Editing a minibinder against a Glomeromycetes protein

The target was a restriction endonuclease domain-containing protein from Glomeromycetes fungi, and the sequence used may represent a single domain. Its binding site combined a partly hydrophobic helix face with nearby strands and loops.

Target sequence: MSRARTSNEIWWAVMLDKWHEFLHNCPKLPKKPIAESSWPFQIGTNITIKEYNTFLNNYGSSEYKFQFELNSDNKTGSVHIIDMTTPVHEDVVHLLQNFFEVPNGGVIFRPPIKVSGQPLHYKPYGNGVEIAPDVAVYPGTALIPRPATSTIRPRPPSDIDGNPYARIMCEVAVGQGVGHLKQRCLTWMCEQYVRAVVSIKISSPRIEIREPATGYFYRTMTAKLYRQGMAIRKWDFGNARKNSRDPISDPAPCNAPNLPNFQINIPIGEIQQVALEAKM

Starting 63-residue binder: MKFVSEKAVQKVLKKYGDKPLDMKLEKTSDGEYILFIFYENADIILFFNKDGSFREIMVFEEA

The two are predicted to dock like this:
Amino acid sequence: MSRARTSNEIWWAVMLDKWHEFLHNCPKLPKKPIAESSWPFQIGTNITIKEYNTFLNNYGSSEYKFQFELNSDNKTGSVHIIDMTTPVHEDVVHLLQNFFEVPNGGVIFRPPIKVSGQPLHYKPYGNGVEIAPDVAVYPGTALIPRPATSTIRPRPPSDIDGNPYARIMCEVAVGQGVGHLKQRCLTWMCEQYVRAVVSIKISSPRIEIREPATGYFYRTMTAKLYRQGMAIRKWDFGNARKNSRDPISDPAPCNAPNLPNFQINIPIGEIQQVALEAKM
Amino acid sequence: MKFVSEKAVQKVLKKYGDKPLDMKLEKTSDGEYILFIFYENADIILFFNKDGSFREIMVFEEA
Repeated sequence: MSRARTSNEIWWAVMLDKWHEFLHNCPKLPKKPIAESSWPFQIGTNITIKEYNTFLNNYGSSEYKFQFELNSDNKTGSVHIIDMTTPVHEDVVHLLQNFFEVPNGGVIFRPPIKVSGQPLHYKPYGNGVEIAPDVAVYPGTALIPRPATSTIRPRPPSDIDGNPYARIMCEVAVGQGVGHLKQRCLTWMCEQYVRAVVSIKISSPRIEIREPATGYFYRTMTAKLYRQGMAIRKWDFGNARKNSRDPISDPAPCNAPNLPNFQINIPIGEIQQVALEAKM
Repeated sequence: MKFVSEKAVQKVLKKYGDKPLDMKLEKTSDGEYILFIFYENADIILFFNKDGSFREIMVFEEA
């Protein structure tokens, strides 16, 4: 009797110590806004995958985008803020969501295409690390049921809520560096169920300079389309030169390419308009 | 470990150059390996089995 109670008290004390350890090791959000020039901004070191996923589930609706980077031990990693959900970021994300829903034609019950903002998925081959794209495009449940059992692998991959893994991922970067954006897009492409990744990089504007005819800020943007088994398609656009050596010129043509059936159109003209109108 | 995996890496280096911009090795949940090799106009992903033997390659070249 007394040993059983002592064991229970010890067990409970261990559980409380593990909760305290978790709280101490949790990544910590800054109390004041941080400048884009500080990114990537480290908010945690030696964070376990479980601690990171818990952090994401508690704070995933914050004004920041996060990146987890495993250490060489494959057990712990560092956590960084890599971007902010600014108005220009959110407007482009919202545009892409609406664009992908157009083919549903207003069908709301079991549509052919489901479009979600920032749905958490398991990182492809990532030891259970959770990540989210800015936009995910899913097959509708009327066409492809939710995964229940494995066929070749223990189970088909899914997002964290059990929906079929998304087929199209969109990543929009404002403050996020081009190298980090590329790595995230290639990470998505490691999963064969991901058929395409759309990448939009939006440069910061010159705050004190506006184009006289339009009032637009000067920005450079790049869109990329990754598809399984195909070359990358790339479009540089905007009203500012990408490199200091390039001539200042009018924006690149602001249209999606004509595509046959089963292709992805990118609304480059609309992305340019939205991005050039916003200061931040 | 396995010489076959070294051969796959050397084939990439021979085709795209022996000085990539960056290389990153990651270990998967199943104990397999993924090697990212970055070039200016191409990105390569090599997949390896648990024993280090080469399994698959993905290539993303700019059009």

The binder's strands initially laid Phe36, Phe38, Ile45, Phe47 and Phe60 against the target helix around Leu186 and Cys190. Elsewhere, the binder met the target's loop residue Tyr125 and paired its C-terminal backbone with that of target Ile232. All structures and outcomes here were computed predictions rather than laboratory measurements. Each step edited the best binder so far, called the parent.

Step 1. Changing lysine 24 to glutamate lowered predicted affinity. The lysine, on the binder's first strand, had formed a salt bridge with target Glu69, and the variant could not be placed reliably. Reversing the charge probably turned attraction into repulsion.

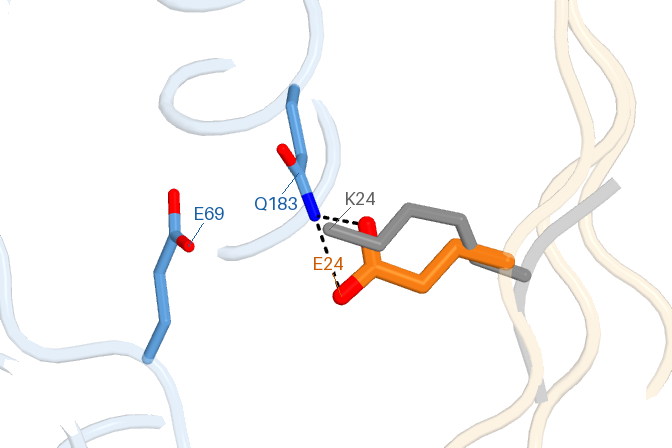
Lysine 24 to glutamate beside target Glu69 and Gln183, with the old side chain gray, the new one orange and target residues blue. These views use one predicted model apiece and draw its polar contacts as dashes; a bond that most other predictions lack is treated as absent in the text.

Step 2. The edit of isoleucine 45 to histidine was predicted to destabilize the complex severely. From the third strand, isoleucine had rested against target Leu186 and Cys190; with histidine, the binding arrangement became uncertain. A polar ring seemed poorly suited to this hydrophobic patch.

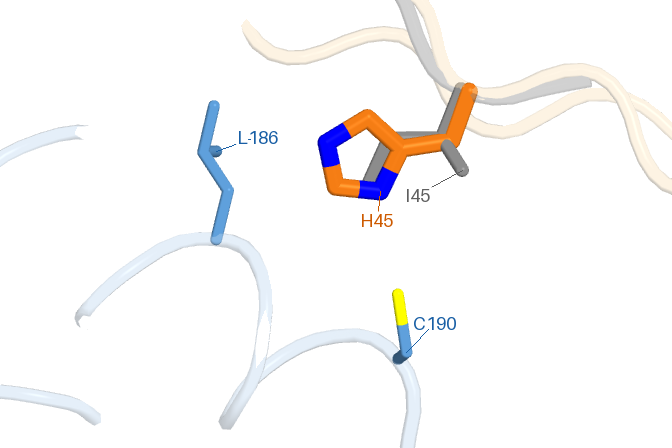
Isoleucine 45 to histidine near target Leu186 and Cys190, with the variant overlaid on the parent's pose.

Step 3. Phenylalanine 60 to leucine gave lower predicted affinity. The ring, on the fourth strand, had touched target Leu186, Met189, Tyr226 and Ile232, whereas leucine reached only Leu186 and Ile232. Binder Met58 now leaned on target Met189, but apparently could not make up for the missing ring.

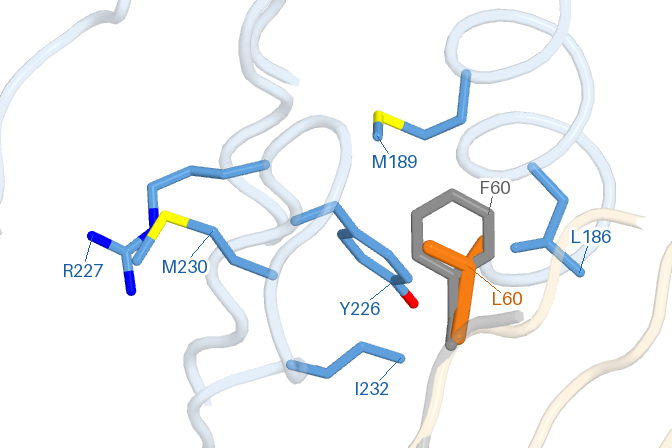
Phenylalanine 60 to leucine among target Leu186, Met189, Tyr226 and Ile232.

Step 4. Methionine 58 to lysine gave much higher predicted affinity and was carried forward. This fourth-strand methionine had only grazed target Met189, Cys190 and Gln228. Lysine hydrogen-bonded to Gln228 and the backbone of Met189, while binder Asp43 gained a hydrogen bond to target Tyr226. The amino group probably satisfied acceptors that methionine could not.

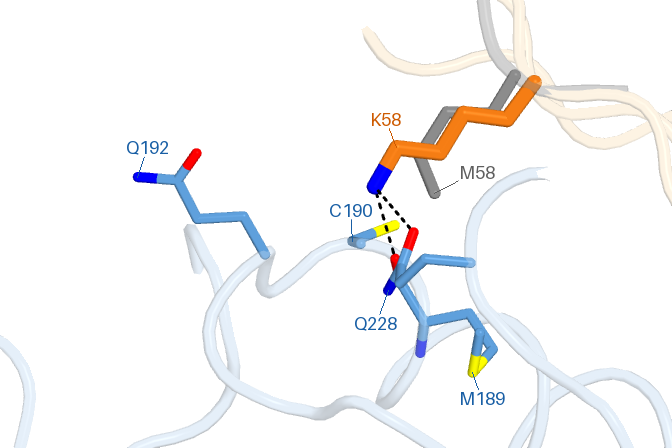
Methionine 58 to lysine near target Met189, Cys190, Gln192 and Gln228.

Step 5. Predicted affinity fell sharply on changing isoleucine 45 to leucine. Leucine kept the contact with target Leu186 but lost Cys190, and binder Asp43 lost its bond to target Tyr226. Because these side chains are equal in size and similarly hydrophobic, the position of the branch likely mattered.

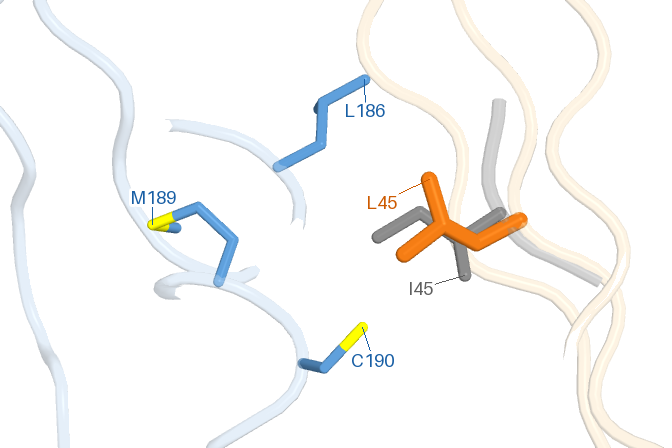
Isoleucine 45 to leucine beside target Leu186, Met189 and Cys190.

Step 6. Changing serine 29 to glycine was predicted to stabilize the complex, and this variant became the parent. The loop residue kept its backbone hydrogen bond with target Tyr125 and stopped touching Asn127. The contacts did not explain the gain, though glycine may have eased the turn by allowing backbone angles that serine disfavors.

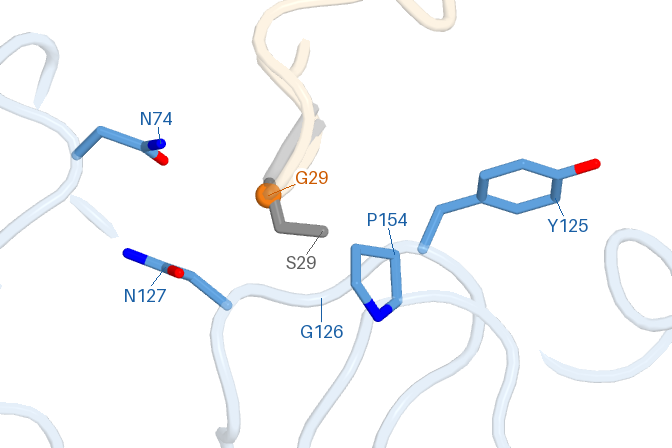
Serine 29 to glycine near target Asn74, Tyr125 and Asn127.

Step 7. With glutamate 26 to aspartate, predicted affinity was lower. The first-strand glutamate had made a salt bridge to target Lys123 and a hydrogen bond to Gln183, while aspartate held no lasting contact. The charge was the same, so the shorter reach was the likely cause.

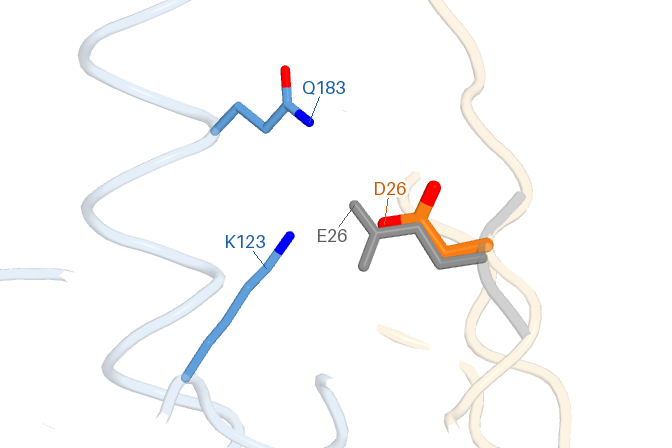
Glutamate 26 to aspartate with target Lys123 and Gln183.

Step 8. Isoleucine 45 to valine was predicted to destabilize the complex greatly. Like leucine, valine touched target Leu186 but missed Cys190; binder Asp43 also stopped resting against target Lys182. Valine branches as isoleucine does but is a carbon shorter, suggesting that the site needed length as well as shape.

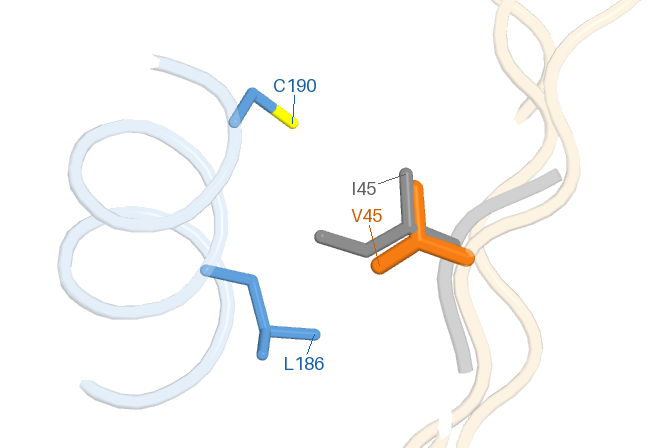
Isoleucine 45 to valine beside target Leu186 and Cys190.

Step 9. Editing glutamate 61 to phenylalanine left predicted affinity far lower. This fourth-strand position kept its backbone bond with target Ile232, and the ring added contact with Ala231. However, binder Lys24 and Phe38 no longer lay against target Gln183, and binder Tyr39 lost its backbone hydrogen bond to target Lys182. Accommodating the ring may have shifted the binder on the helix.

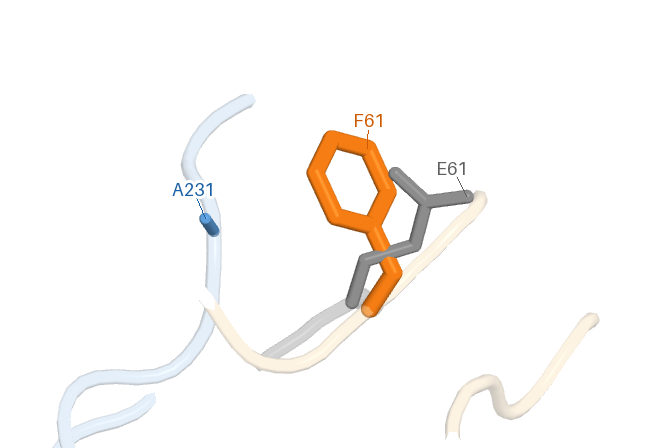
Glutamate 61 to phenylalanine next to target Ala231.

Step 10. Phenylalanine 47 to glutamine brought a large drop in predicted affinity. The third-strand ring had sat against target Tyr125 and Cys190, which glutamine merely brushed. A smaller, polar side chain presumably could not fill the space between the target's loop and helix.

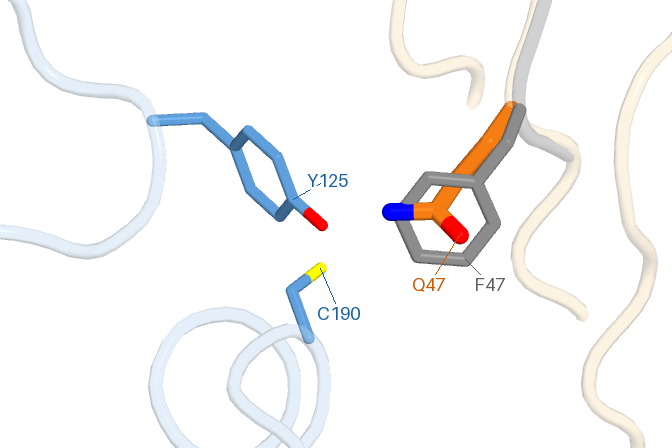
Phenylalanine 47 to glutamine with target Tyr125 and Cys190.

Step 11. The edit of phenylalanine 38 to lysine was predicted to destabilize the complex. On the second strand, the ring had covered target Lys182, Gln183 and Leu186; lysine offered only a hydrogen bond to Gln183. Binder Lys24, Tyr39 and Asp43 also lost contacts with target Gln183, Lys182 and Tyr226, respectively. The new bond seemed a poor trade for broad packing.

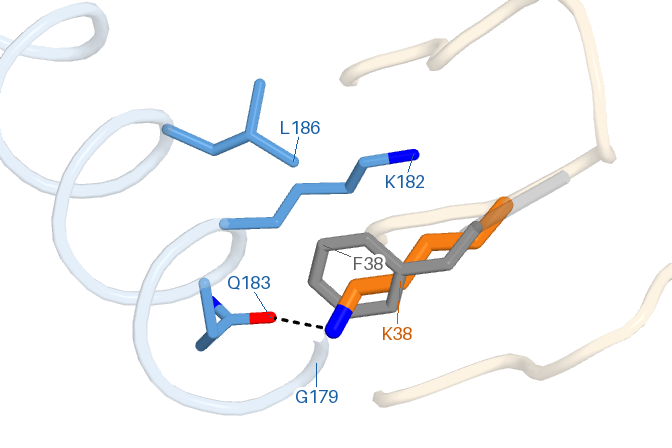
Phenylalanine 38 to lysine near target Lys182, Gln183 and Leu186.

Step 12. Changing phenylalanine 60 to tyrosine left predicted affinity essentially unchanged, so the parent stayed. Tyrosine preserved the ring's contacts with target Leu186, Met189, Tyr226 and Ile232 and added a hydrogen bond to Gln228. That bond may only have repaid the cost of taking the hydroxyl out of water.

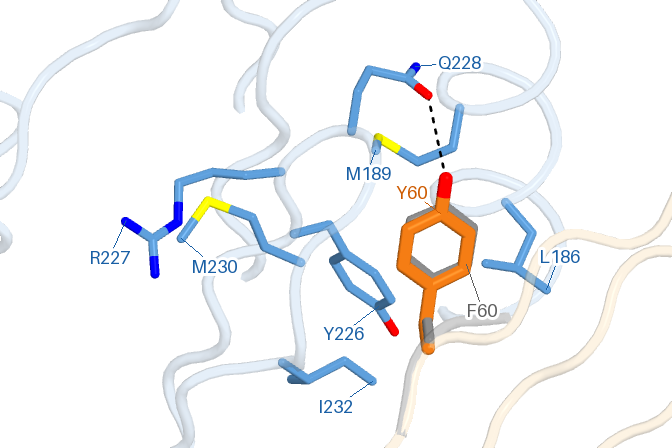
Phenylalanine 60 to tyrosine among target Leu186, Met189, Tyr226, Gln228 and Ile232.

Step 13. Together, glutamate 61 to leucine, glutamate 62 to glutamine and alanine 63 to phenylalanine made predicted affinity much lower. Position 61 retained its backbone bond with target Ile232, but position 63 lost its own. Position 62 exchanged a salt bridge with target Lys234 for contact with Ile232. The helix contacts lost in step 9 vanished again, and no single edit could be blamed.

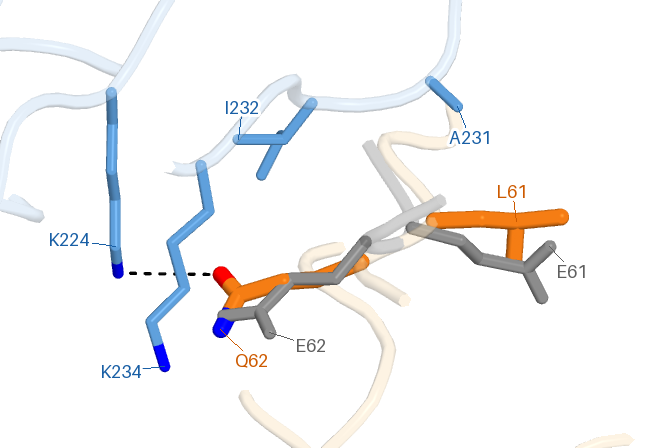
Glutamate 61 to leucine and glutamate 62 to glutamine near target Ala231, Ile232 and Lys234.

Step 14. Combining phenylalanine 38 to tyrosine, lysine 58 to proline and glutamate 62 to aspartate was predicted to destabilize the complex strongly. The binder sat differently: Tyr38 left the helix, Pro58 met target Arg195 instead of Met189 and Gln228, and Asp62 paired with target Arg227 and Arg233 instead of Lys234. Proline often disrupts strands, but its effect was not isolated.

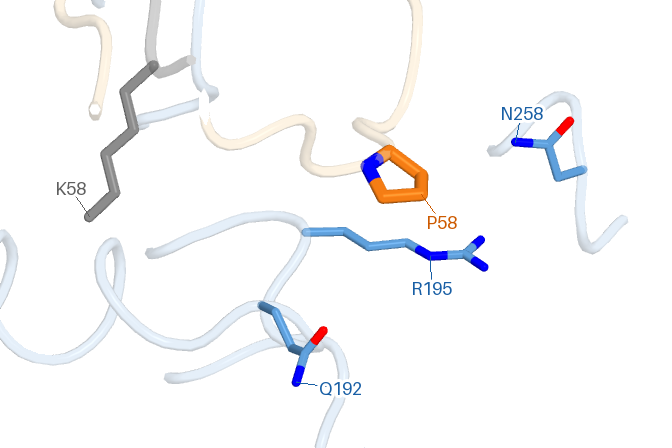
Lysine 58 to proline near target Gln192, Arg195 and Asn258, with the parent overlaid on the new pose.

Step 15. After the edit of phenylalanine 60 to glutamate, predicted affinity was far lower. No dependable placement emerged for the variant. Burying a charge where the ring had met target Leu186, Met189, Tyr226 and Ile232 was probably too costly.

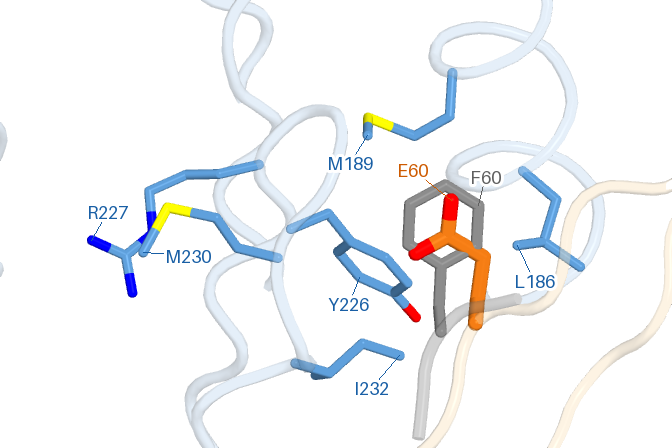
Phenylalanine 60 to glutamate with target Leu186, Met189, Tyr226 and Ile232.

Step 16. Together, phenylalanine 3 to glutamate, valine 59 to alanine and glutamate 61 to aspartate raised predicted affinity, and all were kept. Before and after, loop position 3 had no persistent target contact, strand position 59 skimmed target Met230, and position 61 bonded through its backbone to target Ile232. These contacts neither explained the gain nor singled out an edit.

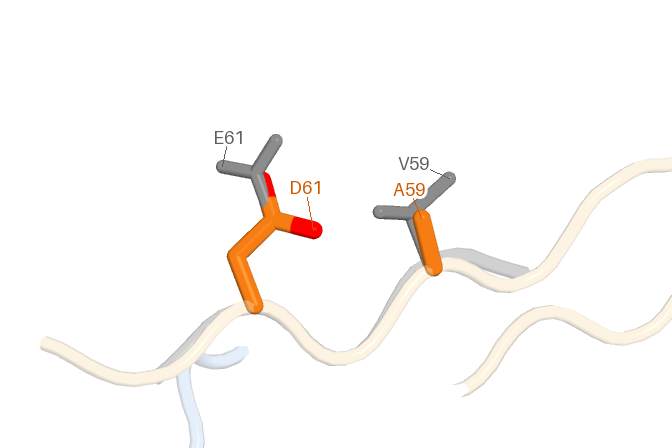
Valine 59 to alanine and glutamate 61 to aspartate, with no target residue near enough to draw.

Step 17. Phenylalanine 60 to isoleucine was predicted to destabilize the complex substantially. Of the ring's target partners, only Ile232 remained. Binder Glu26 also lost its salt bridge to target Lys123, and binder Phe38 and Tyr39 lost contacts with target Gln183 and Lys182, respectively. As with leucine, a smaller aliphatic side chain seemed unable to span the pocket.

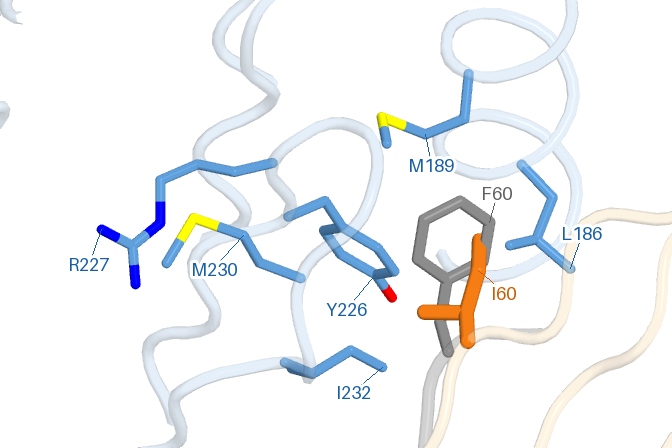
Phenylalanine 60 to isoleucine among target Leu186, Met189, Tyr226 and Ile232.

The best design came from step 16, with much higher predicted affinity than the start and a confidently modelled interface. It carried phenylalanine 3 to glutamate, serine 29 to glycine, methionine 58 to lysine, valine 59 to alanine and glutamate 61 to aspartate.

Final sequence: MKEVSEKAVQKVLKKYGDKPLDMKLEKTGDGEYILFIFYENADIILFFNKDGSFREIKAFDEA

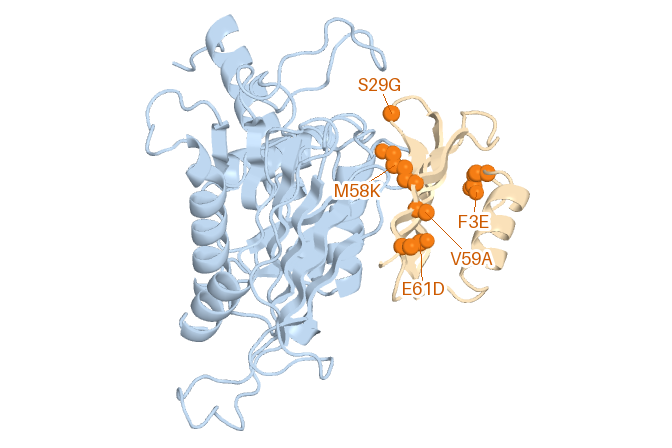
The final complex, with the target pale blue, the binder pale orange and side chains that differ from the start as orange spheres.

Against this target, the predictions favored a closely fitted hydrophobic core over Leu186, Met189 and Cys190. On the binder, that meant isoleucine at 45, phenylalanine at 38 and 47, and phenylalanine or tyrosine at 60, alongside the untested Ile34 and Phe36. Around the core, they favored polar side chains long enough to reach their partners: binder Lys24 to target Glu69, Glu26 to target Lys123, and Lys58 to target Gln228 and the Met189 backbone. They also favored glycine at binder position 29 and an acidic C-terminal segment pairing with the target's Ile232 backbone and Lys234. They disfavored polar, smaller or differently branched core residues, reversed or shortened salt-bridge partners, and a bulky hydrophobic group at binder position 61.